Nanobody recognition of a mycobacterial membrane protein

The target is the alanine and proline rich membrane protein of Mycobacteriaceae: MWTWWQARPPRYDEATQAAAADAACAAYTQVRAGVETNTHLAPPGGDSDVTGVLAVAANARVALTGGGQYLLDILDPATPPELAAPIRQFGTKLMQFGTAATAGAPDGDPGQQALKRDLDVLDATIDRLCH

The starting nanobody, numbered sequentially along its chain, is: QVQLQESGGGLVQAGGSLRLSCAASGSTLSRYNNGWYRQAPGKEREFVAGIYPSGGTIYADSVKGRFTISRDNDTVYLQMNSLKPEDTAVYYCAAGGLFTDITSGEYDYWGQGTQVTVSS

Co-folded model of the target and the binder:
């Protein structure tokens, strides 16, 4: 905790902080739903449908990188830090996961597996904070 | 913390049906990836069926067309029809987070299991 007077960020009243928290949780819920929907799609023609497999993978990557960027862009400065920090971390790790996958990281890649674990922990944390 | 409890197991004749249930406490199941696994004596635990929060389902080849997974907010079900002696096993339900691979068996939460025995 900083003790010198002028280093602390501006204080927001409780109503402003509550509104920012509500908006952050709503955005998180929307991004989470997009990730869930788009990371579990089956290709229309099954596993031998090469174009469909690529399309499903591309949709998943858009949900990850686009969803991550959206979370970082919409965080209001009035958002309580204990909520804003895990949402920011979640958004950053979504983009890392999607970017590495686009660059060719396979499902078994240790970095990708570590990101999945981190994201699941952050998801549980954010869910608890938003309820 | 999610606590899972299976029920509905038992003894059934080949060709018969059973419906397994998995109840959760501590949270609703609707936010989790849910799965059913089974383990026969002397064999490795194997994937049976899974369901995503969106309602999308996936099945092991050995049970497709015979088994149906479903879920409400607090309970996951496995409807097992046209049962065979080969389906004899302890059946486990599982729950994992958004990024848990539903077929890998790396779930965070597991039930204690329920015995299913199919007599020939």
């Amino acid at each position: 905790m900083w003790t010198w007077w002028q280093a602390r960020p501006p204080r927001y009243d409780e109503a402003t902080q509550a509104a920012a928290a509500d908006a952050a949780c709503a955005a998180y819920t929307q991004v989470r739903a997009g990730v869930e929907t788009n990371t579990h799609l089956a290709p229309p023609g099954g596993d031998s449908d090469v174009t469909g497999v690529l399309a499903v993978a591309a949709n998943a990557r858009v949900a990850l990188t686009g969803g991550g960027q959206y979370l970082l862009d919409i965080l209001d400065p009035a958002t309580p830090p204990e909520l804003a920090a895990p949402i920011r971390q979640f958004g950053t790790k979504l983009m890392q996961f999607g970017t590495a996958a686009t660059a060719g990281a396979p499902d078994g890649d240790p970095g990708q597996q570590a990101l999945k674990r981190d994201l699941d922990v952050l998801d549980a944390t954010i869910d608890r904070l938003c309820h | 913390q999610v606590q899972l409890q299976e029920s509905g197991g038992g003894l059934v004749q080949a060709g018969g049906s059973l419906r397994l249930s998995c109840a959760a406490s501590g949270s609703t199941l609707s936010r989790y990836n849910n799965g059913w696994y089974r383990q026969a004596p002397g064999k490795e635990r194997e994937f049976v069926a899974g369901i995503y929060p969106s309602g999308g389902t996936i099945y092991a080849d050995s049970v497709k067309g015979r088994f149906t997974i479903s879920r409400d907010n607090d309970t996951v079900y496995l409807q097992m029809n046209s049962l065979k002696p080969e389906d004899t096993a302890v059946y486990y339900c599982a729950a994992g987070g958004l990024f848990t691979d539903i077929t890998s068996g790396e779930y965070d939460y597991w039930g204690q299991g329920t015995q299913v025995t199919v007599s020939s």

All structures and binding outcomes here are computed predictions, not measurements.

1. Y52F, in the binder's CDR2, is a poorer predicted binder than the starting design. Both rings rest against target H40, so the contacts do not explain the cost of removing the hydroxyl.

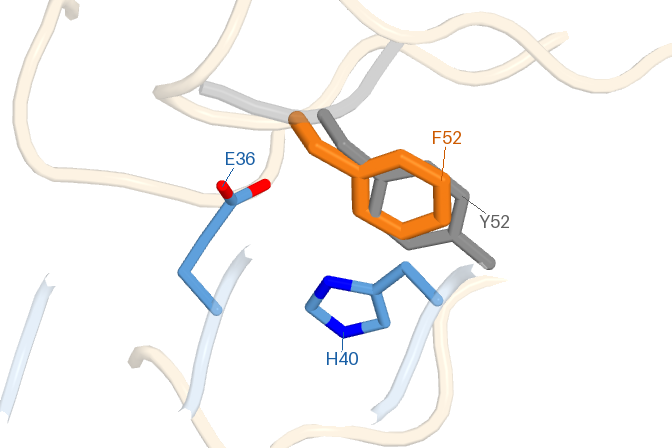
Y52F near target E36 and H40, with the old side chain gray, the new one orange and target residues blue. Throughout, dashed lines are the polar contacts of just the one model drawn; the text follows the consensus of the predictions, so the two can differ.

2. L98I, in CDR3, increases predicted affinity and becomes the running best. Isoleucine keeps leucine's contacts with target R32 and E36 and its backbone hydrogen bond to D120. It loses target V35, and binder F99 loses target L64, so the contacts leave the gain unexplained.

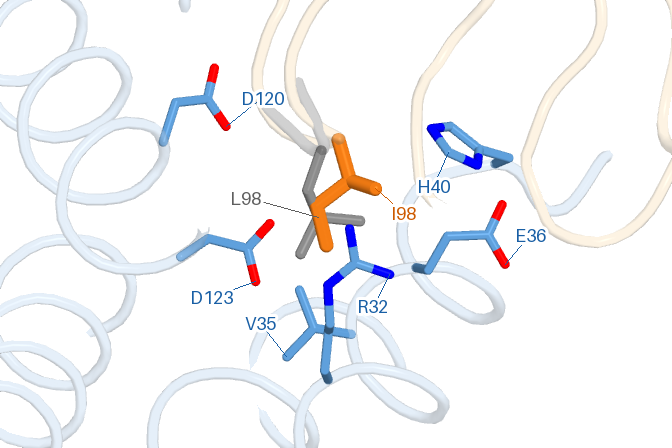
L98I with target R32, V35, E36 and D120.

3. S54N/G56N, in CDR2, outperforms the running best in silico and replaces it. S54 hydrogen-bonds to target E36, whereas N54 bonds to the backbone of both E36 and T39 and touches T37. N56 adds a hydrogen bond to the target's H40 backbone, where glycine has no lasting contact. Amides plausibly suit the exposed main chain where this helix gives way to a loop, though the two contributions are not separated.

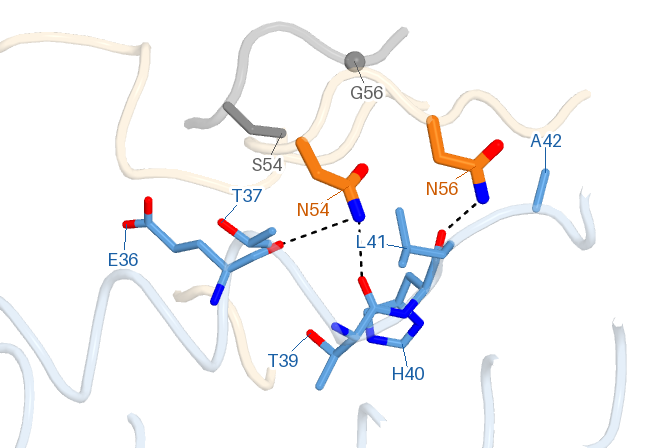
S54N/G56N beside target E36, T37, T39 and H40.

4. R31L/Y52H sharply decreases predicted affinity. The mutant cannot be placed reliably on the target. In the running best, CDR1 residue R31 forms salt bridges with target D123 and D127, which leucine cannot do, but the smaller ring facing target H40 may also matter.

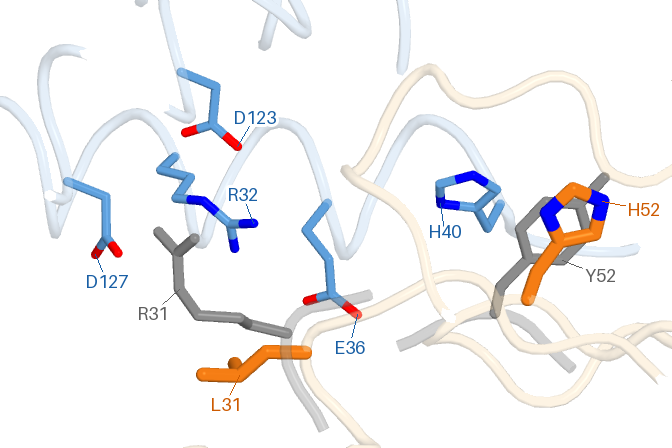
R31L/Y52H with target R32, H40, D123 and D127.

5. R31A/F99Y is predicted to weaken binding. A31 keeps the backbone hydrogen bond to target R32 but loses both salt bridges. Y99 preserves phenylalanine's contacts with target V35, F90, L94, K116, L119 and D120, and binder D101 gains bonds to target Q113 and K116. The lost charge is a likely cause, although a hydroxyl in this largely nonpolar pocket could contribute.

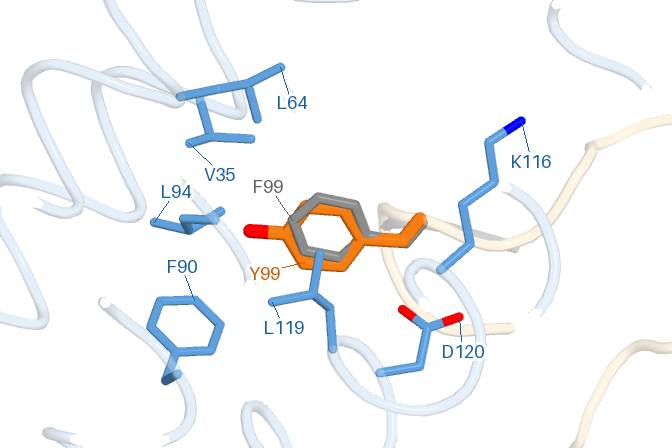
F99Y among target V35, F90, L94, K116 and L119.

6. N56G/E106D leaves predicted affinity essentially unchanged, and the running best stays. G56 gives up the contacts with target H40, while D106 grazes target R117, which E106 does not steadily reach. Either N56 contributes little or the mutations offset each other.

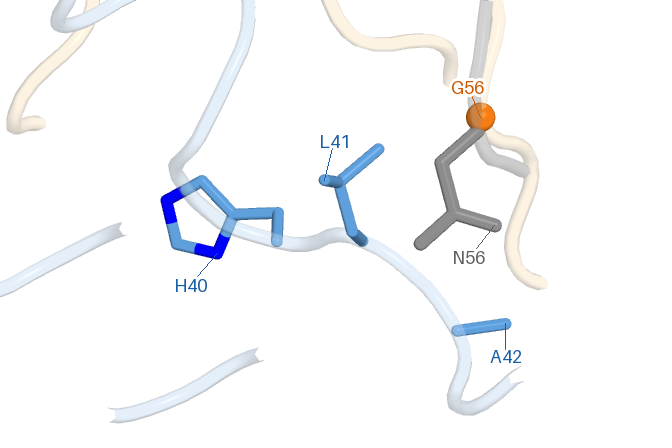
N56G beside target H40, L41 and A42.

7. N56D/I98S is a much poorer predicted binder. No dependable binding mode emerges. Serine probably offers too little nonpolar surface to replace I98 against target R32, V35 and E36, and aspartate lacks the side-chain donor with which N56 can bond to the target's H40 backbone.

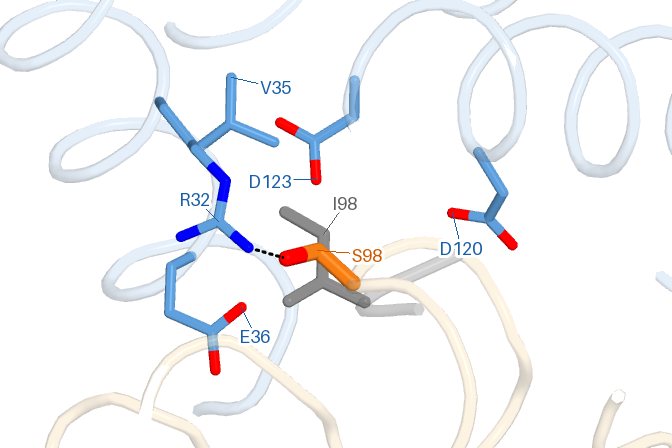
I98S with target R32, V35, E36 and D120.

8. I98V/F99V underperforms badly in silico. The nanobody shifts, and V98 moves toward target F90 and L119, formerly contacted by F99, while V99 reaches only target F97, K116 and L119. Binder N54 and N56 lose their bonds to the target's T39 and H40 backbone. Two smaller side chains apparently cannot fill the site without displacing CDR2.

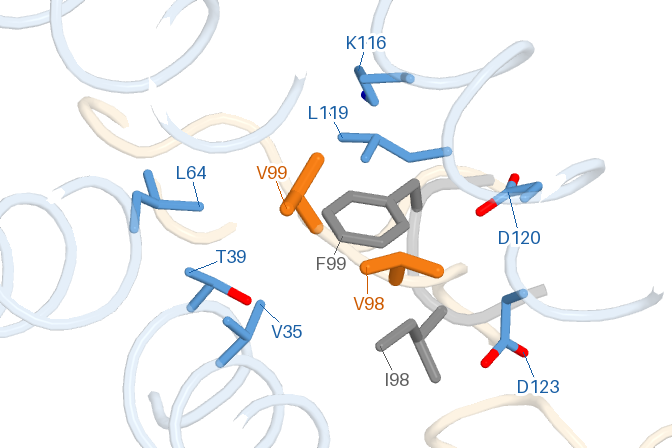
I98V/F99V near target V35, K116, L119 and D120.

9. F99M/T100E is predicted to weaken binding greatly. Its placement on the target is uncertain. Methionine removes the aromatic ring from the pocket, and glutamate puts a negative charge where T100 hydrogen-bonds to target D120. Either could be disruptive.

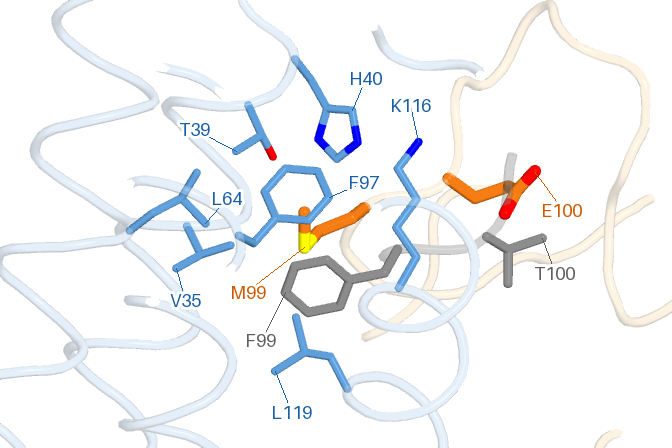
F99M/T100E with target V35, L64, F97, K116 and L119.

10. N56T/I98L performs on a par with the running best in silico and is not carried forward. T56 still bonds to the target's H40 backbone, L98 matches the contacts of I98, and binder Y52 gains a hydrogen bond to H40. Isoleucine's earlier advantage over leucine may depend on context or be masked by the second mutation.

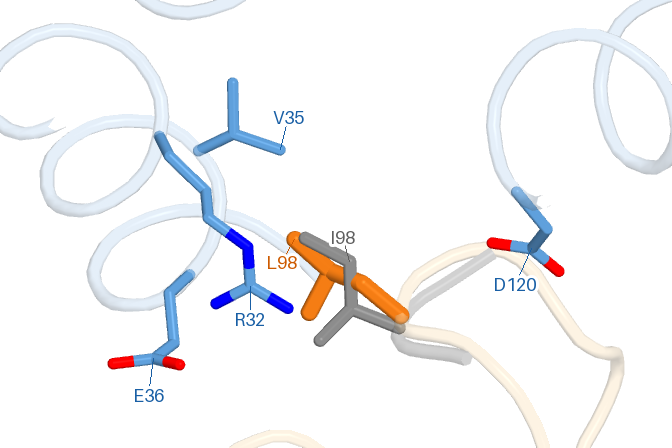
I98L with target R32, V35, E36 and D120.

11. N54L/F99K decreases predicted affinity. The nanobody docks differently, with L54 against target A26, A27, Q30 and Y70 and K99 only brushing target E36. Leucine cannot supply the amide's hydrogen bonds, and burying lysine in the F99 pocket would be costly, so both may disfavor the original arrangement.

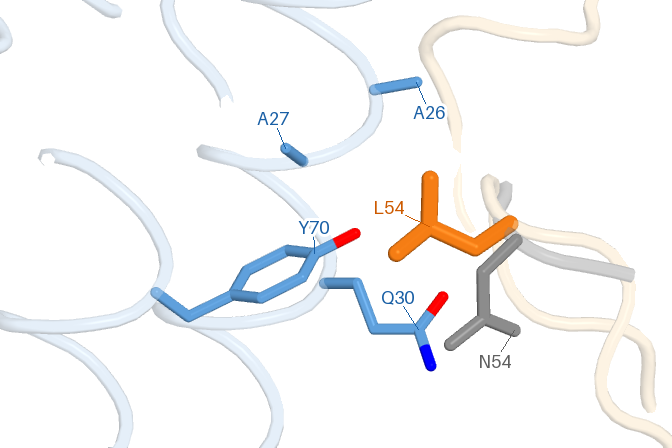
N54L near target A26, A27, Q30 and Y70, with the old binder laid onto the new pose.

12. With N54S/F99P, predicted affinity falls steeply. The model yields no convincing complex. Serine at 54 is compatible with the starting interface, which casts suspicion on proline: it lacks both the aromatic ring and the backbone NH available to bond with target D120.

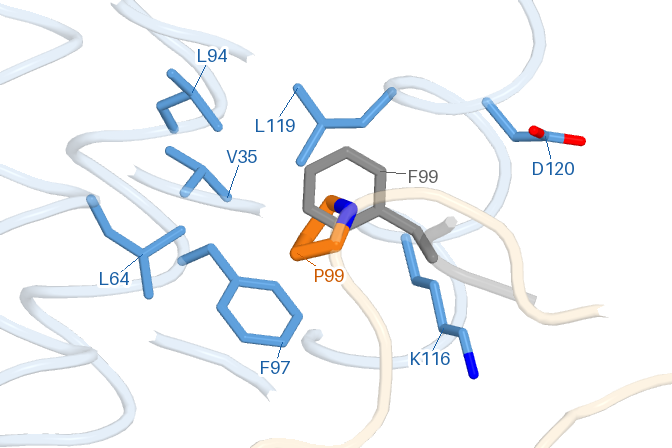
F99P among target V35, L94, K116, L119 and D120.

13. F99M alone is a far poorer predicted binder. Again the nanobody has no well-defined position, so this mutation suffices for the kind of loss seen in mutant 9. A flexible nonpolar chain seems unable to replace a broad, rigid ring against target V35, F90, L94 and L119.

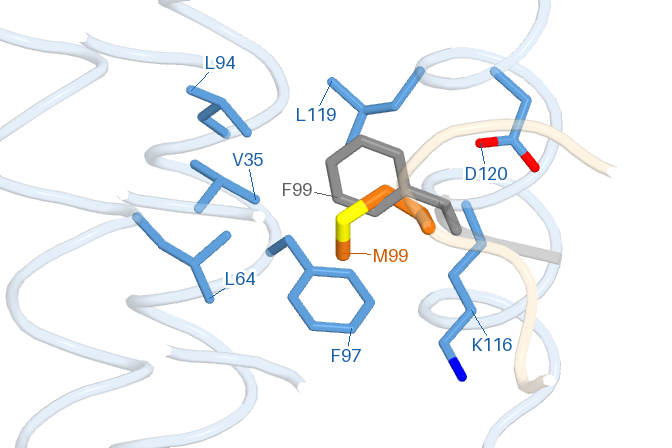
F99M among target V35, L94, K116, L119 and D120.

14. G96V/I102V, in CDR3, is predicted to strengthen binding and becomes the running best. Neither original residue holds a contact with the target. V96 now lightly touches target D120, V102 remains out of contact, and binder D101 gains a salt bridge to target K116. The pair may act indirectly by shaping the loop.

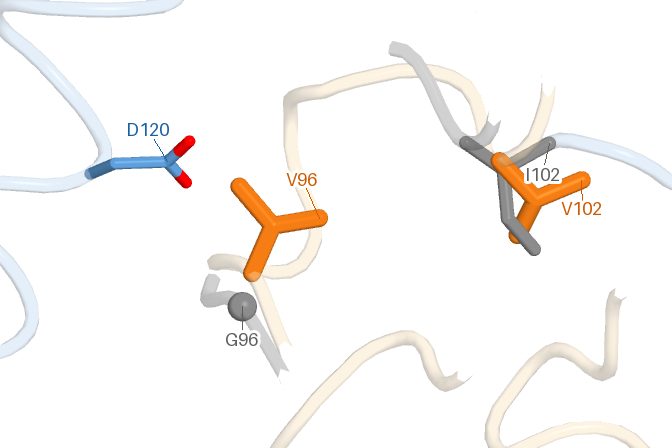
G96V/I102V near target D120.

15. R31I/N54G greatly decreases predicted affinity. I31 still lies against target R32 and D127, but the salt bridges to D123 and D127 vanish. G54 loses the bonds to the target's E36 and T39 backbone, and the bridge from binder D101 to target K116 also goes. Nonpolar contact appears a poor substitute for these polar interactions.

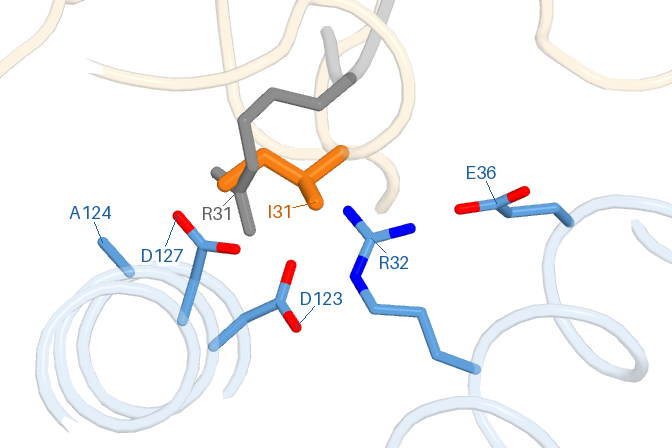
R31I with target R32, D123 and D127.

16. P53V/N56G underperforms the running best in silico. V53 touches target E36 as proline does, but G56 loses the bond to target H40, and binder D101 loses its bridge to target K116. Since N56G is tolerated in mutant 6, proline's hold on the CDR2 conformation may matter, though the backgrounds differ.

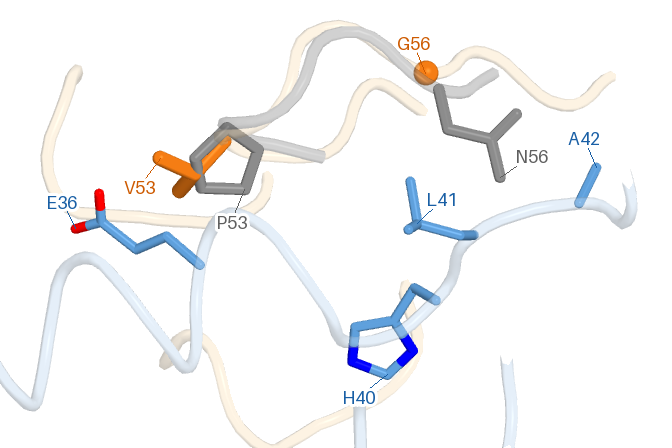
P53V/N56G beside target E36 and H40.

17. N56Q/I98K is predicted to weaken binding substantially. Q56 bonds to the backbone of target A42 instead of H40. K98 gains a salt bridge to target E36, but loses V35 and brings a positive charge close to target R32, while binder R31 loses its hydrogen bond and packing with R32. Repulsion and poorer fit may outweigh the new ion pair.

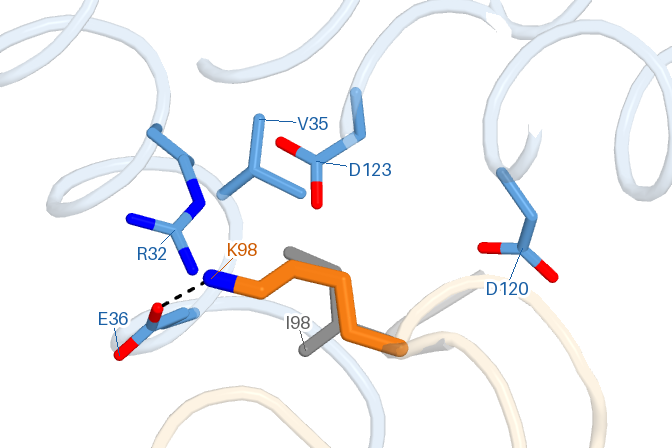
I98K with target R32, V35, E36 and D120.

The best design overall is mutant 14, which carries S54N/G56N/G96V/L98I/I102V and is a far better predicted binder than the start, with a confidently modelled interface: QVQLQESGGGLVQAGGSLRLSCAASGSTLSRYNNGWYRQAPGKEREFVAGIYPNGNTIYADSVKGRFTISRDNDTVYLQMNSLKPEDTAVYYCAAVGIFTDVTSGEYDYWGQGTQVTVSS

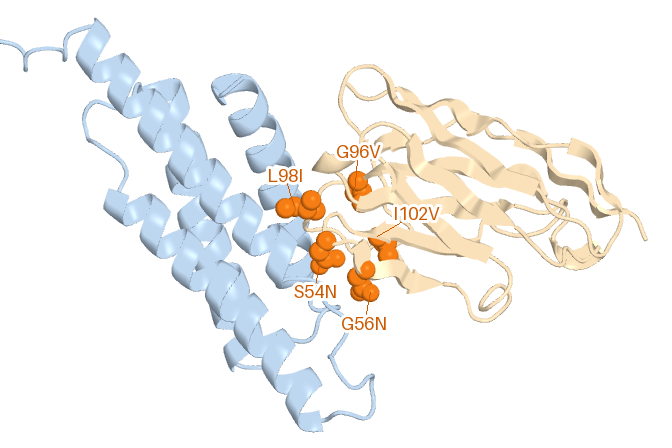
The final complex, with the target pale blue, the binder pale orange and side chains that differ from the start as orange spheres.

The predictions favor a binder built around F99, whose aromatic ring occupies the pocket formed by target V35, F90, L94, K116 and L119. Beside it, they favor isoleucine or leucine at 98 against target R32, V35 and E36. The backbone at 98 and 99 and the side chain of T100 hydrogen-bond to target D120. Positive R31 pairs with target D123 and D127, and negative D101 with target K116, the latter in a loop carrying V96 and V102.

In CDR2, the predictions favor tyrosine at 52 against target H40, proline at 53, and asparagine at 54 to bond with the target backbone, while position 56 is more permissive. They disfavor nonaromatic residues at 99, small or charged residues at 98, uncharged replacements for R31 and removal of the Y52 hydroxyl. Of these penalties, only F99M and Y52F are seen in isolation; the rest are inferred from paired mutations.